# Side-chain choices in a minibinder against a bacterial pyridoxamine 5'-phosphate oxidase domain protein

The target was a bacterial pyridoxamine 5'-phosphate oxidase N-terminal domain-containing protein. Its site combined hydrophobic strand and helix surfaces with a rim rich in arginine and lysine.

Target sequence: MRSLAPYQEIAVNHNLDSARYLNLATSRRNGESVATPVWFAAEAGGLYVFSAGQAGKVKRIRHSPQVRVAPCDVRGRLLGHWQDARAHLVDDAEECARGYAALRRKYGWQMALLDFFSRLGGRIGQRQLIRIELS

Starting minibinder, 71 residues: MDPEFVAIVSLKILIIAAGGDEDGFFMILGYLIEFFYPEEDEDSEEDEKKQKEIFEEFYKEFKKKVKIFHN

Predicted complex (target, then binder):
Amino acid sequence: MRSLAPYQEIAVNHNLDSARYLNLATSRRNGESVATPVWFAAEAGGLYVFSAGQAGKVKRIRHSPQVRVAPCDVRGRLLGHWQDARAHLVDDAEECARGYAALRRKYGWQMALLDFFSRLGGRIGQRQLIRIELS
Amino acid sequence: MDPEFVAIVSLKILIIAAGGDEDGFFMILGYLIEFFYPEEDEDSEEDEKKQKEIFEEFYKEFKKKVKIFHN
Repeated sequence: MRSLAPYQEIAVNHNLDSARYLNLATSRRNGESVATPVWFAAEAGGLYVFSAGQAGKVKRIRHSPQVRVAPCDVRGRLLGHWQDARAHLVDDAEECARGYAALRRKYGWQMALLDFFSRLGGRIGQRQLIRIELS
Repeated sequence: MDPEFVAIVSLKILIIAAGGDEDGFFMILGYLIEFFYPEEDEDSEEDEKKQKEIFEEFYKEFKKKVKIFHN
């Protein structure tokens, strides 16, 4: 009689719609996983995240687009199960506009603050949007 | 004035600027480390570990100093 325990794996695991951060696990060429917490936002076409364009996760996605994702805290402690996914680097201007708009709606002033400090440091503009499609 | 106290007060100001969200502040810090300390080698395990170590040491020292300040 488990119908009255609605929070079993599905309900106890943080639903990605309610999660604040995503742990994004990408693979090195030798198969090792590297997981880092990222901001993410759901939008038509999948989950959108971004990274510095020269970040290791971007380089890893280029050669190994199969990734895993899970809801997490700021230190990467898991709040739910890993899910298999496929990552796509997004360069299309209209898709970038939609993906960044979704991220700005979710994170608001915090994302604007990151942009401000990036401009002050003279390193602004080198971001890579990534679309994640759950398998 | 104790330099550690000045650093703690400065970090509190940054947390206030992030809307009082300490986790949000650390997410911003992680992105800034990624933007300003780019990896110099292709797919470098060592550079990735260094970035993560910088973040974790800052996190640990910040939590220790904030605890002392509030106690």

All structures and binding effects here came from prediction, with none measured in a lab. Binder helix 2 initially supplied most of the interface. Each mutant was built on the running best and compared with it, and only improvements were carried forward.

## The rim of the site

Once F36->I was made, the predicted interaction with the target was about the same. Phenylalanine in helix 2 had rested against target G121 and R123, whereas isoleucine found no steady partner, which suggests those contacts were contributing little.

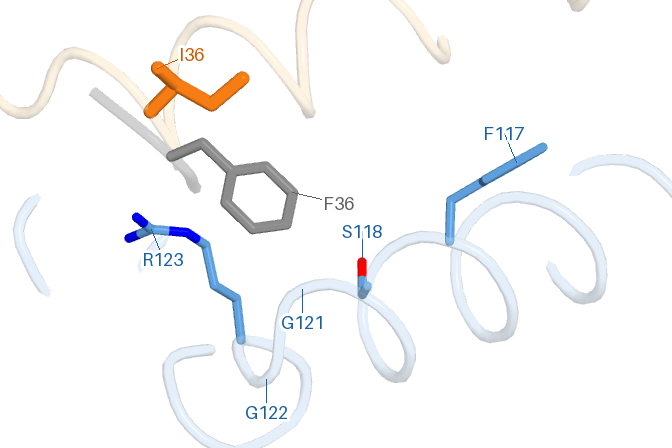
F36->I near target F117, G121 and R123, with the old side chain gray, the new one orange and target residues blue. Dashes in these pictures mark polar contacts in a single prediction; only those that persist from model to model count as bonds in the text.

The A18->K mutant was expected to leave the binder about as able to bind. Lysine reached from helix 1 to target W109, where alanine had made no lasting contact, but brought no evident benefit.

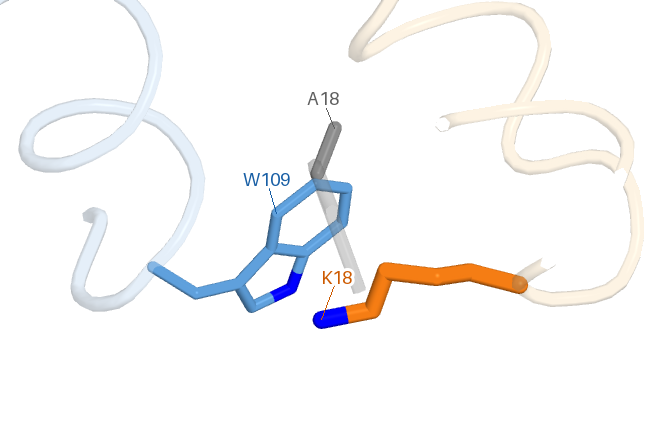
A18->K beside target W109, with the old binder laid onto the new pose.

Next came E42->L, with predicted affinity maintained. The loop glutamate had only grazed target K59, while leucine lay against R29, K59 and R60. Extra packing may have offset the loss of a negative charge beside this basic patch.

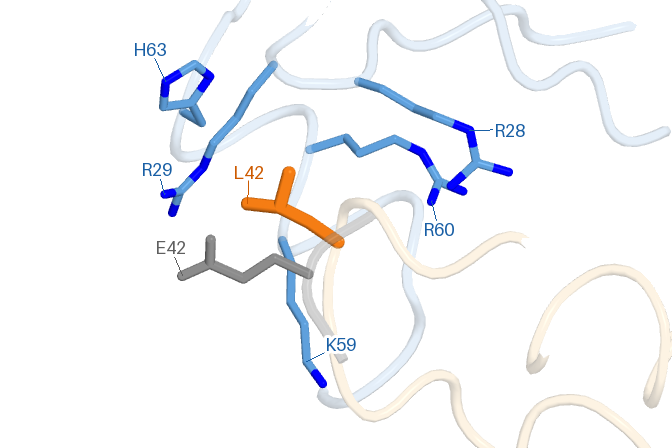
E42->L near target R29, K59 and R60, with the old binder overlaid on the new pose.

## The central helix and its flanks

With M27->W + Y31->R, the predicted interaction was severely undermined. In helix 2, M27 had nestled among target Y21, P37, V38, W39 and V74, while Y31 hydrogen-bonded to the backbone of target W39 and F50. The mutant could not be placed reliably. Excess bulk or a charge in hydrophobic surroundings could each have been responsible.

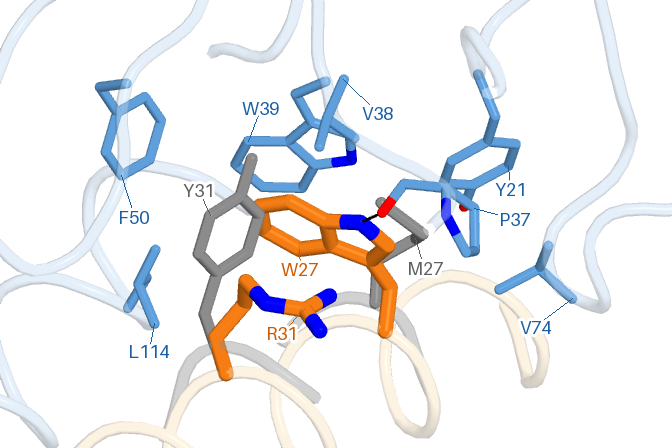
M27->W + Y31->R among target Y21, P37, W39, F50 and V74.

The D21->L + F35->A mutant was predicted to bind about as well as the running best. Loop position 21 traded a hydrogen bond to target Q110 for contact with W109. Alanine gave up the ring's packing against target F50, A52, L114 and R127. Binder Y31 left target W39 and picked up S51, A52 and R127, perhaps compensating.

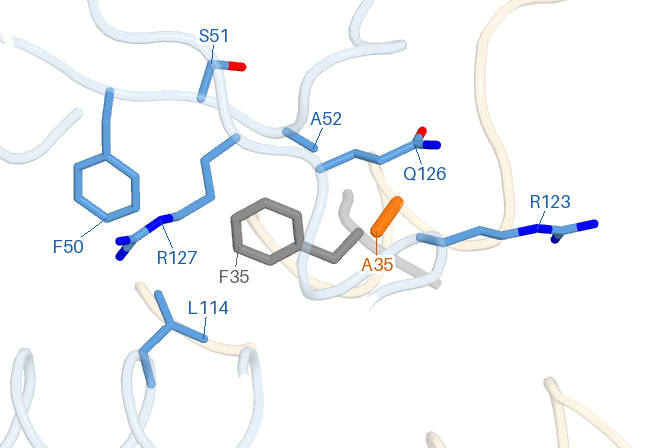
F35->A near target F50, A52, L114 and R127.

For A18->H, computed affinity held steady. Like lysine, histidine reached target W109 where alanine had not, so simply touching that ring seemed to be worth little.

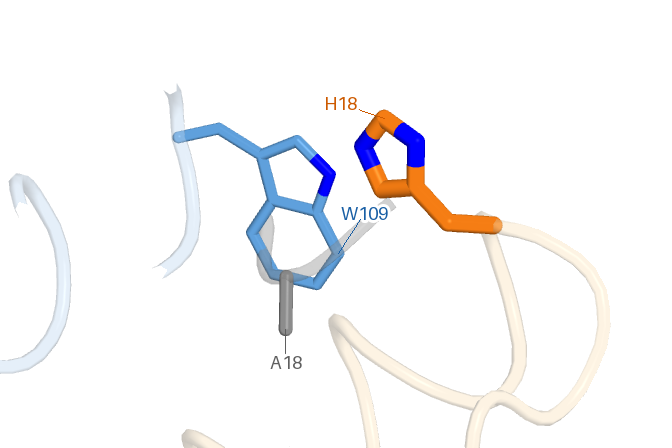
A18->H beside target W109, with the old binder superimposed on the new pose.

After A17->I, the modelled interaction was preserved. Neither side chain at this helix 1 position made steady contact with the target, so the added hydrophobic bulk apparently went unused.

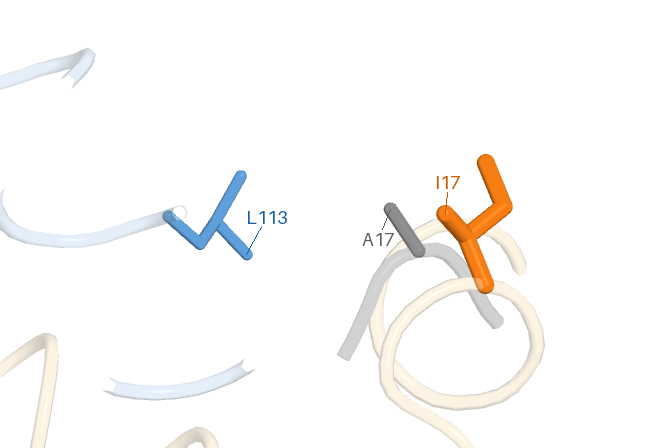
A17->I shown with target L113.

The D41->S mutant was expected to bind about equally well. Both aspartate and serine merely brushed target K59 from the loop, so there was no salt bridge to lose.

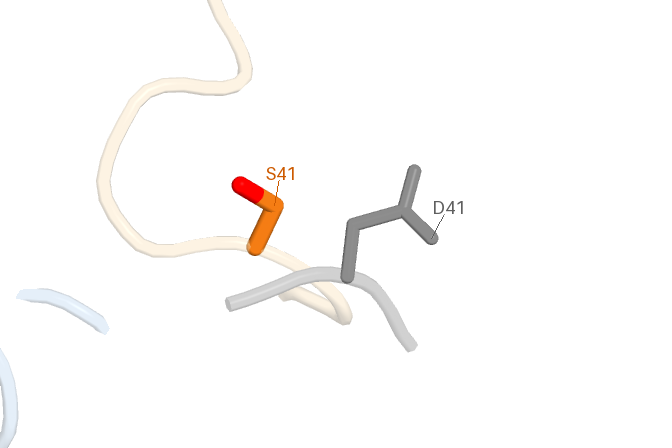
D41->S, with no target residue close enough to be drawn.

## Helix 2 against target R123, W39 and Q110

With F36->Y, predicted affinity improved greatly, and this became the running best. Tyrosine kept the contact with target R123 but not G121, while binder E42 and D43 gained packing against target G56 and R28, respectively. A ring with a polar tip plausibly suits an arginine neighbor, although the hydroxyl showed no hydrogen bond to the target and the contacts did not explain so large a gain.

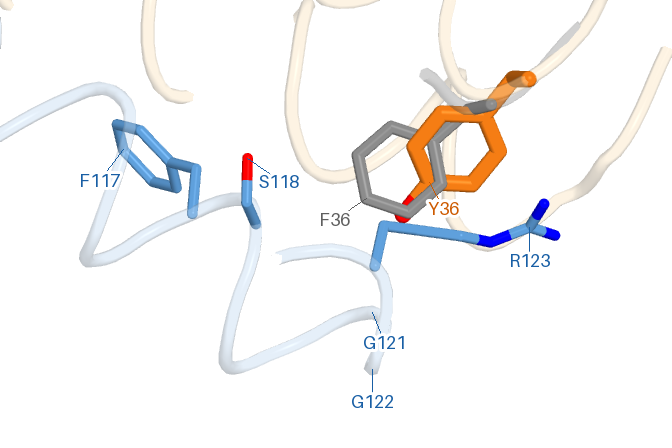
F36->Y near target S118, G121 and R123.

Once Y36->T was made, the predicted interaction was weakened. Threonine hardly reached target R123, suggesting that a hydroxyl on a short side chain could not replace the phenol ring.

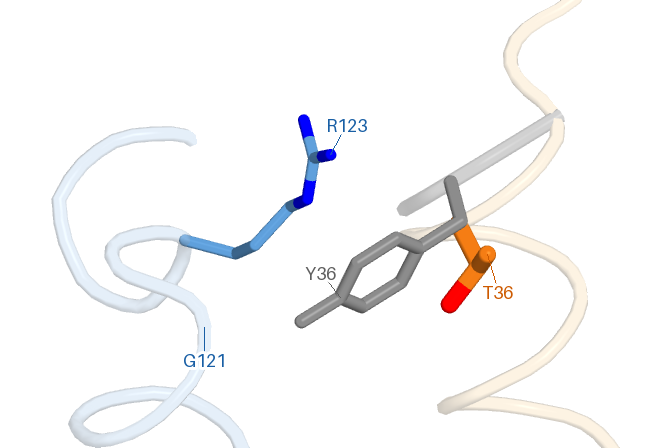
Y36->T near target G121 and R123.

The G24->L + F35->E mutant was computed to bind about as well as the running best. Glycine had only skimmed target Q110; leucine leaned on both Q110 and W109, and binder D21 lost its hydrogen bond to Q110. Glutamate gave up packing against target A52 and R127, kept R123 and hydrogen-bonded to S118. The mutations may have been individually neutral or may have cancelled.

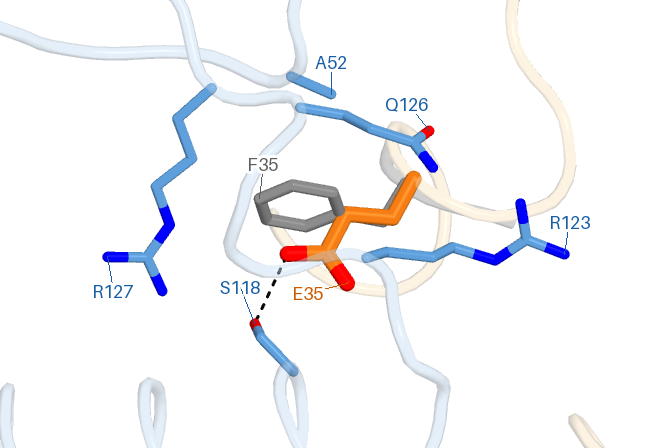
F35->E among target A52, S118, R123 and R127.

Next was Y31->L, and predicted affinity worsened sharply. Leucine still touched target W39, F50 and L114 but could not reproduce tyrosine's hydrogen bond to the W39 backbone. Hydrophobic contact alone therefore seemed insufficient. That particular bond was probably not the whole story, since Y31 had lost it harmlessly in the D21->L + F35->A mutant while gaining other contacts.

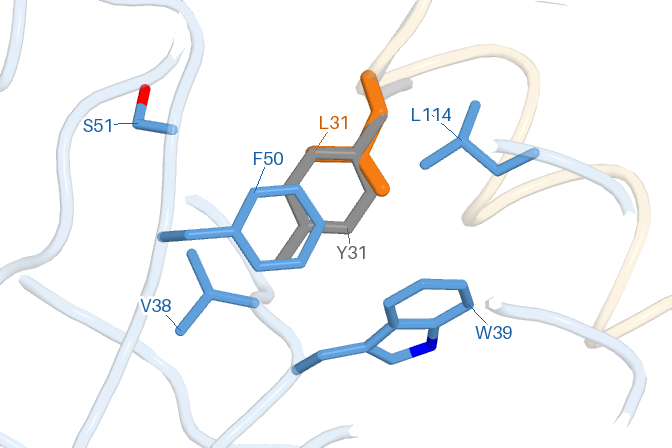
Y31->L among target W39, F50 and L114.

After L32->V + Y36->E, the modelled interaction was badly undermined. The shorter valine lost leucine's contact with target L114, while glutamate replaced ring packing with a salt bridge to target R123. Binder Y31 also lost its hold on target W39. Neither mutation could be blamed alone, but the new charge pair did not rescue the combination.

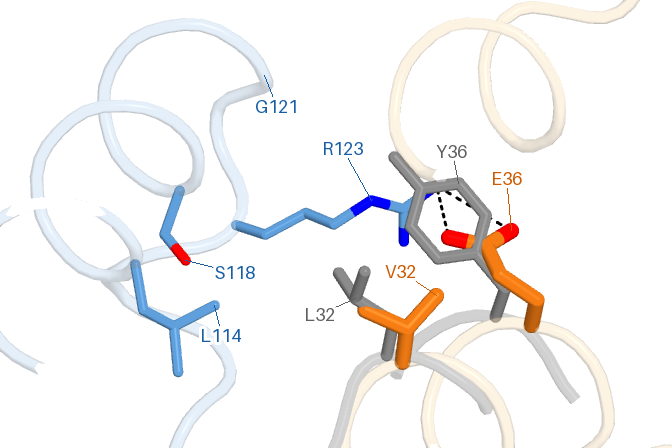
L32->V + Y36->E near target L114, S118 and R123.

The Y36->R mutant was predicted to leave the binder less able to bind. It put a positive charge close to target R123, where tyrosine had packed. Repulsion probably added to the cost of removing the ring, and binder E42 also lost its packing against target G56 and R60.

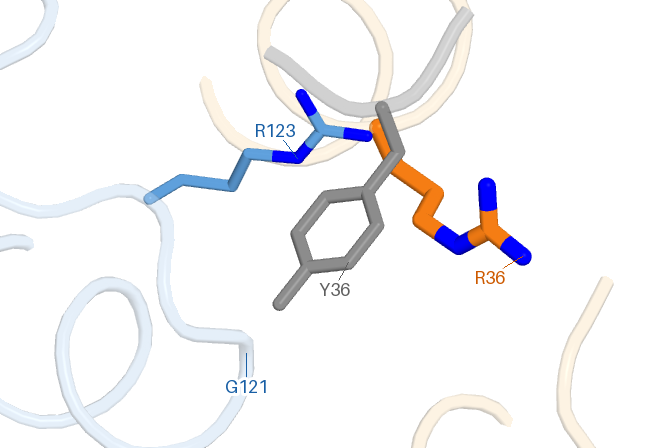
Y36->R near target G121 and R123.

For G24->V, computed affinity worsened. Valine pressed against target W109 and Q110, binder D21 lost its hydrogen bond, and binder I8 and K12 came away from target F117. The earlier leucine had cost the same bond without a net penalty, so either valine's branching near the backbone suited this helix less well or F35->E had masked a cost.

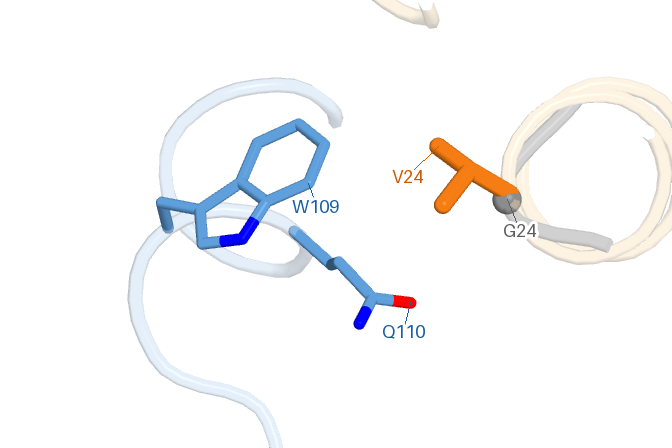
G24->V beside target W109 and Q110.

Once Y36->W + S44->Y was made, the predicted interaction was greatly weakened. Tryptophan lay against target G121 instead of R123, and binder I8 and K12 again left target F117. Loop position 44 only grazed target R28 with either residue. The larger ring at 36 was the likelier culprit, though it was not tested alone.

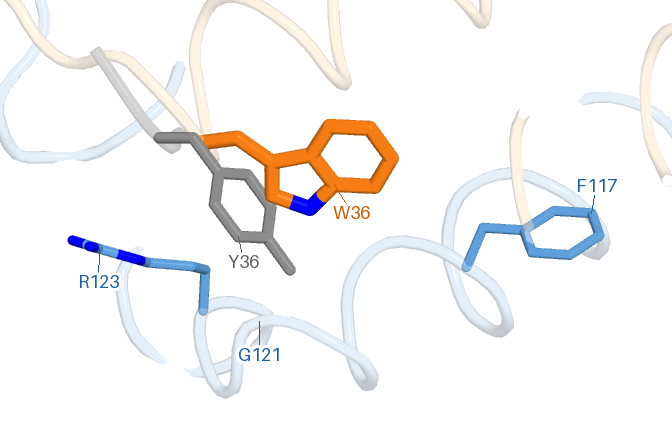
Y36->W near target F117, G121 and R123.

The F26->M + F35->E mutant was expected to bind better, and both mutations joined Y36 in the running best. Flexible methionine kept phenylalanine's contact with target V74 and added R75. Glutamate again exchanged packing against target A52 and R127 for a hydrogen bond to S118, remaining beside the positively charged R123. Neither mutation was tested alone, so the credit belonged to the pair.

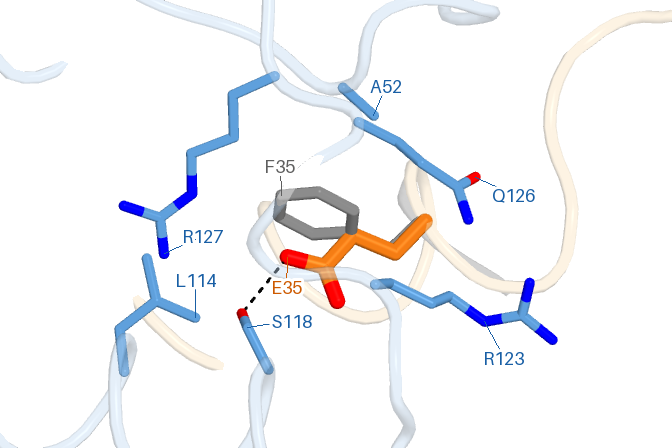
F35->E shown with target A52, S118, R123 and R127.

## Hydrophobic surfaces around target F117 and F50

With K12->L, predicted affinity improved greatly, making this the running best. Lysine in helix 1 had touched target F117. Leucine covered both L113 and F117, and binder I15 gained the same partners. Replacing a charged side chain with a nonpolar one probably let helix 1 settle against this hydrophobic face of the target helix.

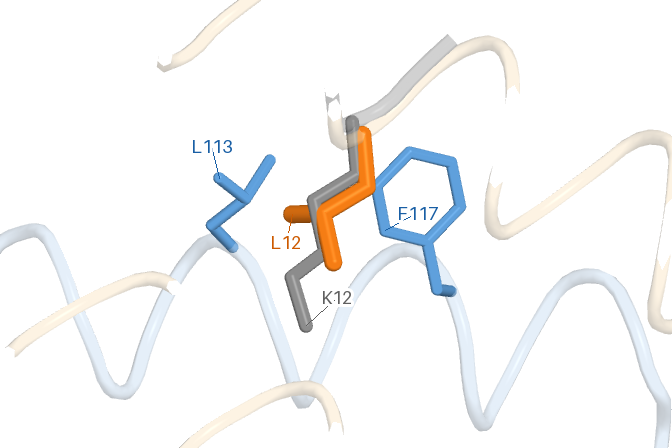
K12->L beside target L113 and F117.

After E4->Q + Y31->W, the modelled interaction was severely undermined. In helix 1, glutamine rested on target G121, which glutamate had only brushed. Tryptophan kept target F50 and L114 and added S51 and R127, but lost both packing and hydrogen bonding to W39. Binder E34 also lost its hydrogen bond to target S51. Given the Y31->L result, position 31 was the more plausible cause.

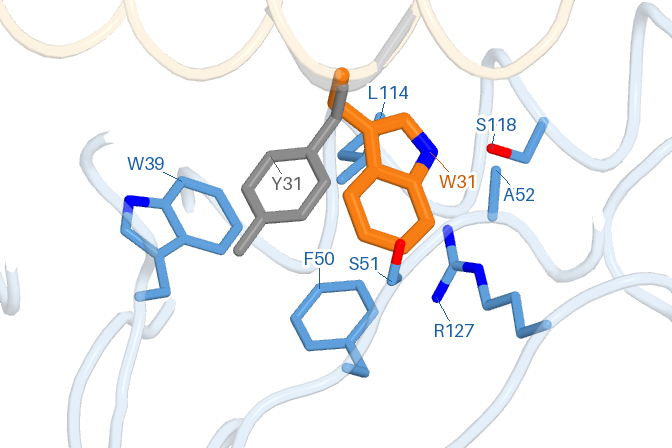
Y31->W among target W39, F50, S51, L114 and R127.

## The whole interface

The overall best design carried K12->L + F26->M + F35->E + F36->Y and was predicted to bind far better than the start, with a confidently modelled interface.

Final sequence: MDPEFVAIVSLLILIIAAGGDEDGFMMILGYLIEEYYPEEDEDSEEDEKKQKEIFEEFYKEFKKKVKIFHN

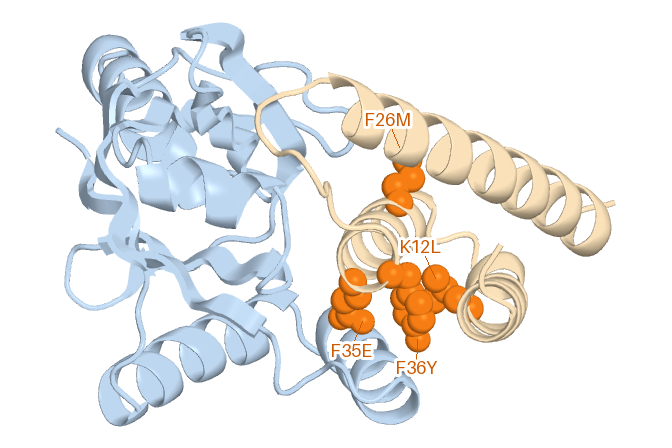
The final complex, with the target pale blue, the binder pale orange and side chains that differ from the start as orange spheres.

The predictions favored a binder centered on helix 2, with tyrosine at 31 to combine packing and a backbone hydrogen bond at target W39, and tyrosine at 36 against target R123. Binder M27, I28 and L32 supplied the surrounding hydrophobic contacts, though none was varied alone. Methionine at 26 and glutamate at 35 were favored together, and leucine was preferred to lysine at 12, facing target L113 and F117.

Acidic binder residues, including E34, E39, E42 and D43, paired with the basic rim in the final model, although removing the charge at 42 had earlier been neutral. Larger side chains at binder 17 and 18 offered no predicted gain. The predictions argued against replacing either key tyrosine, whether with smaller, charged or bulkier residues, and against valine at 24.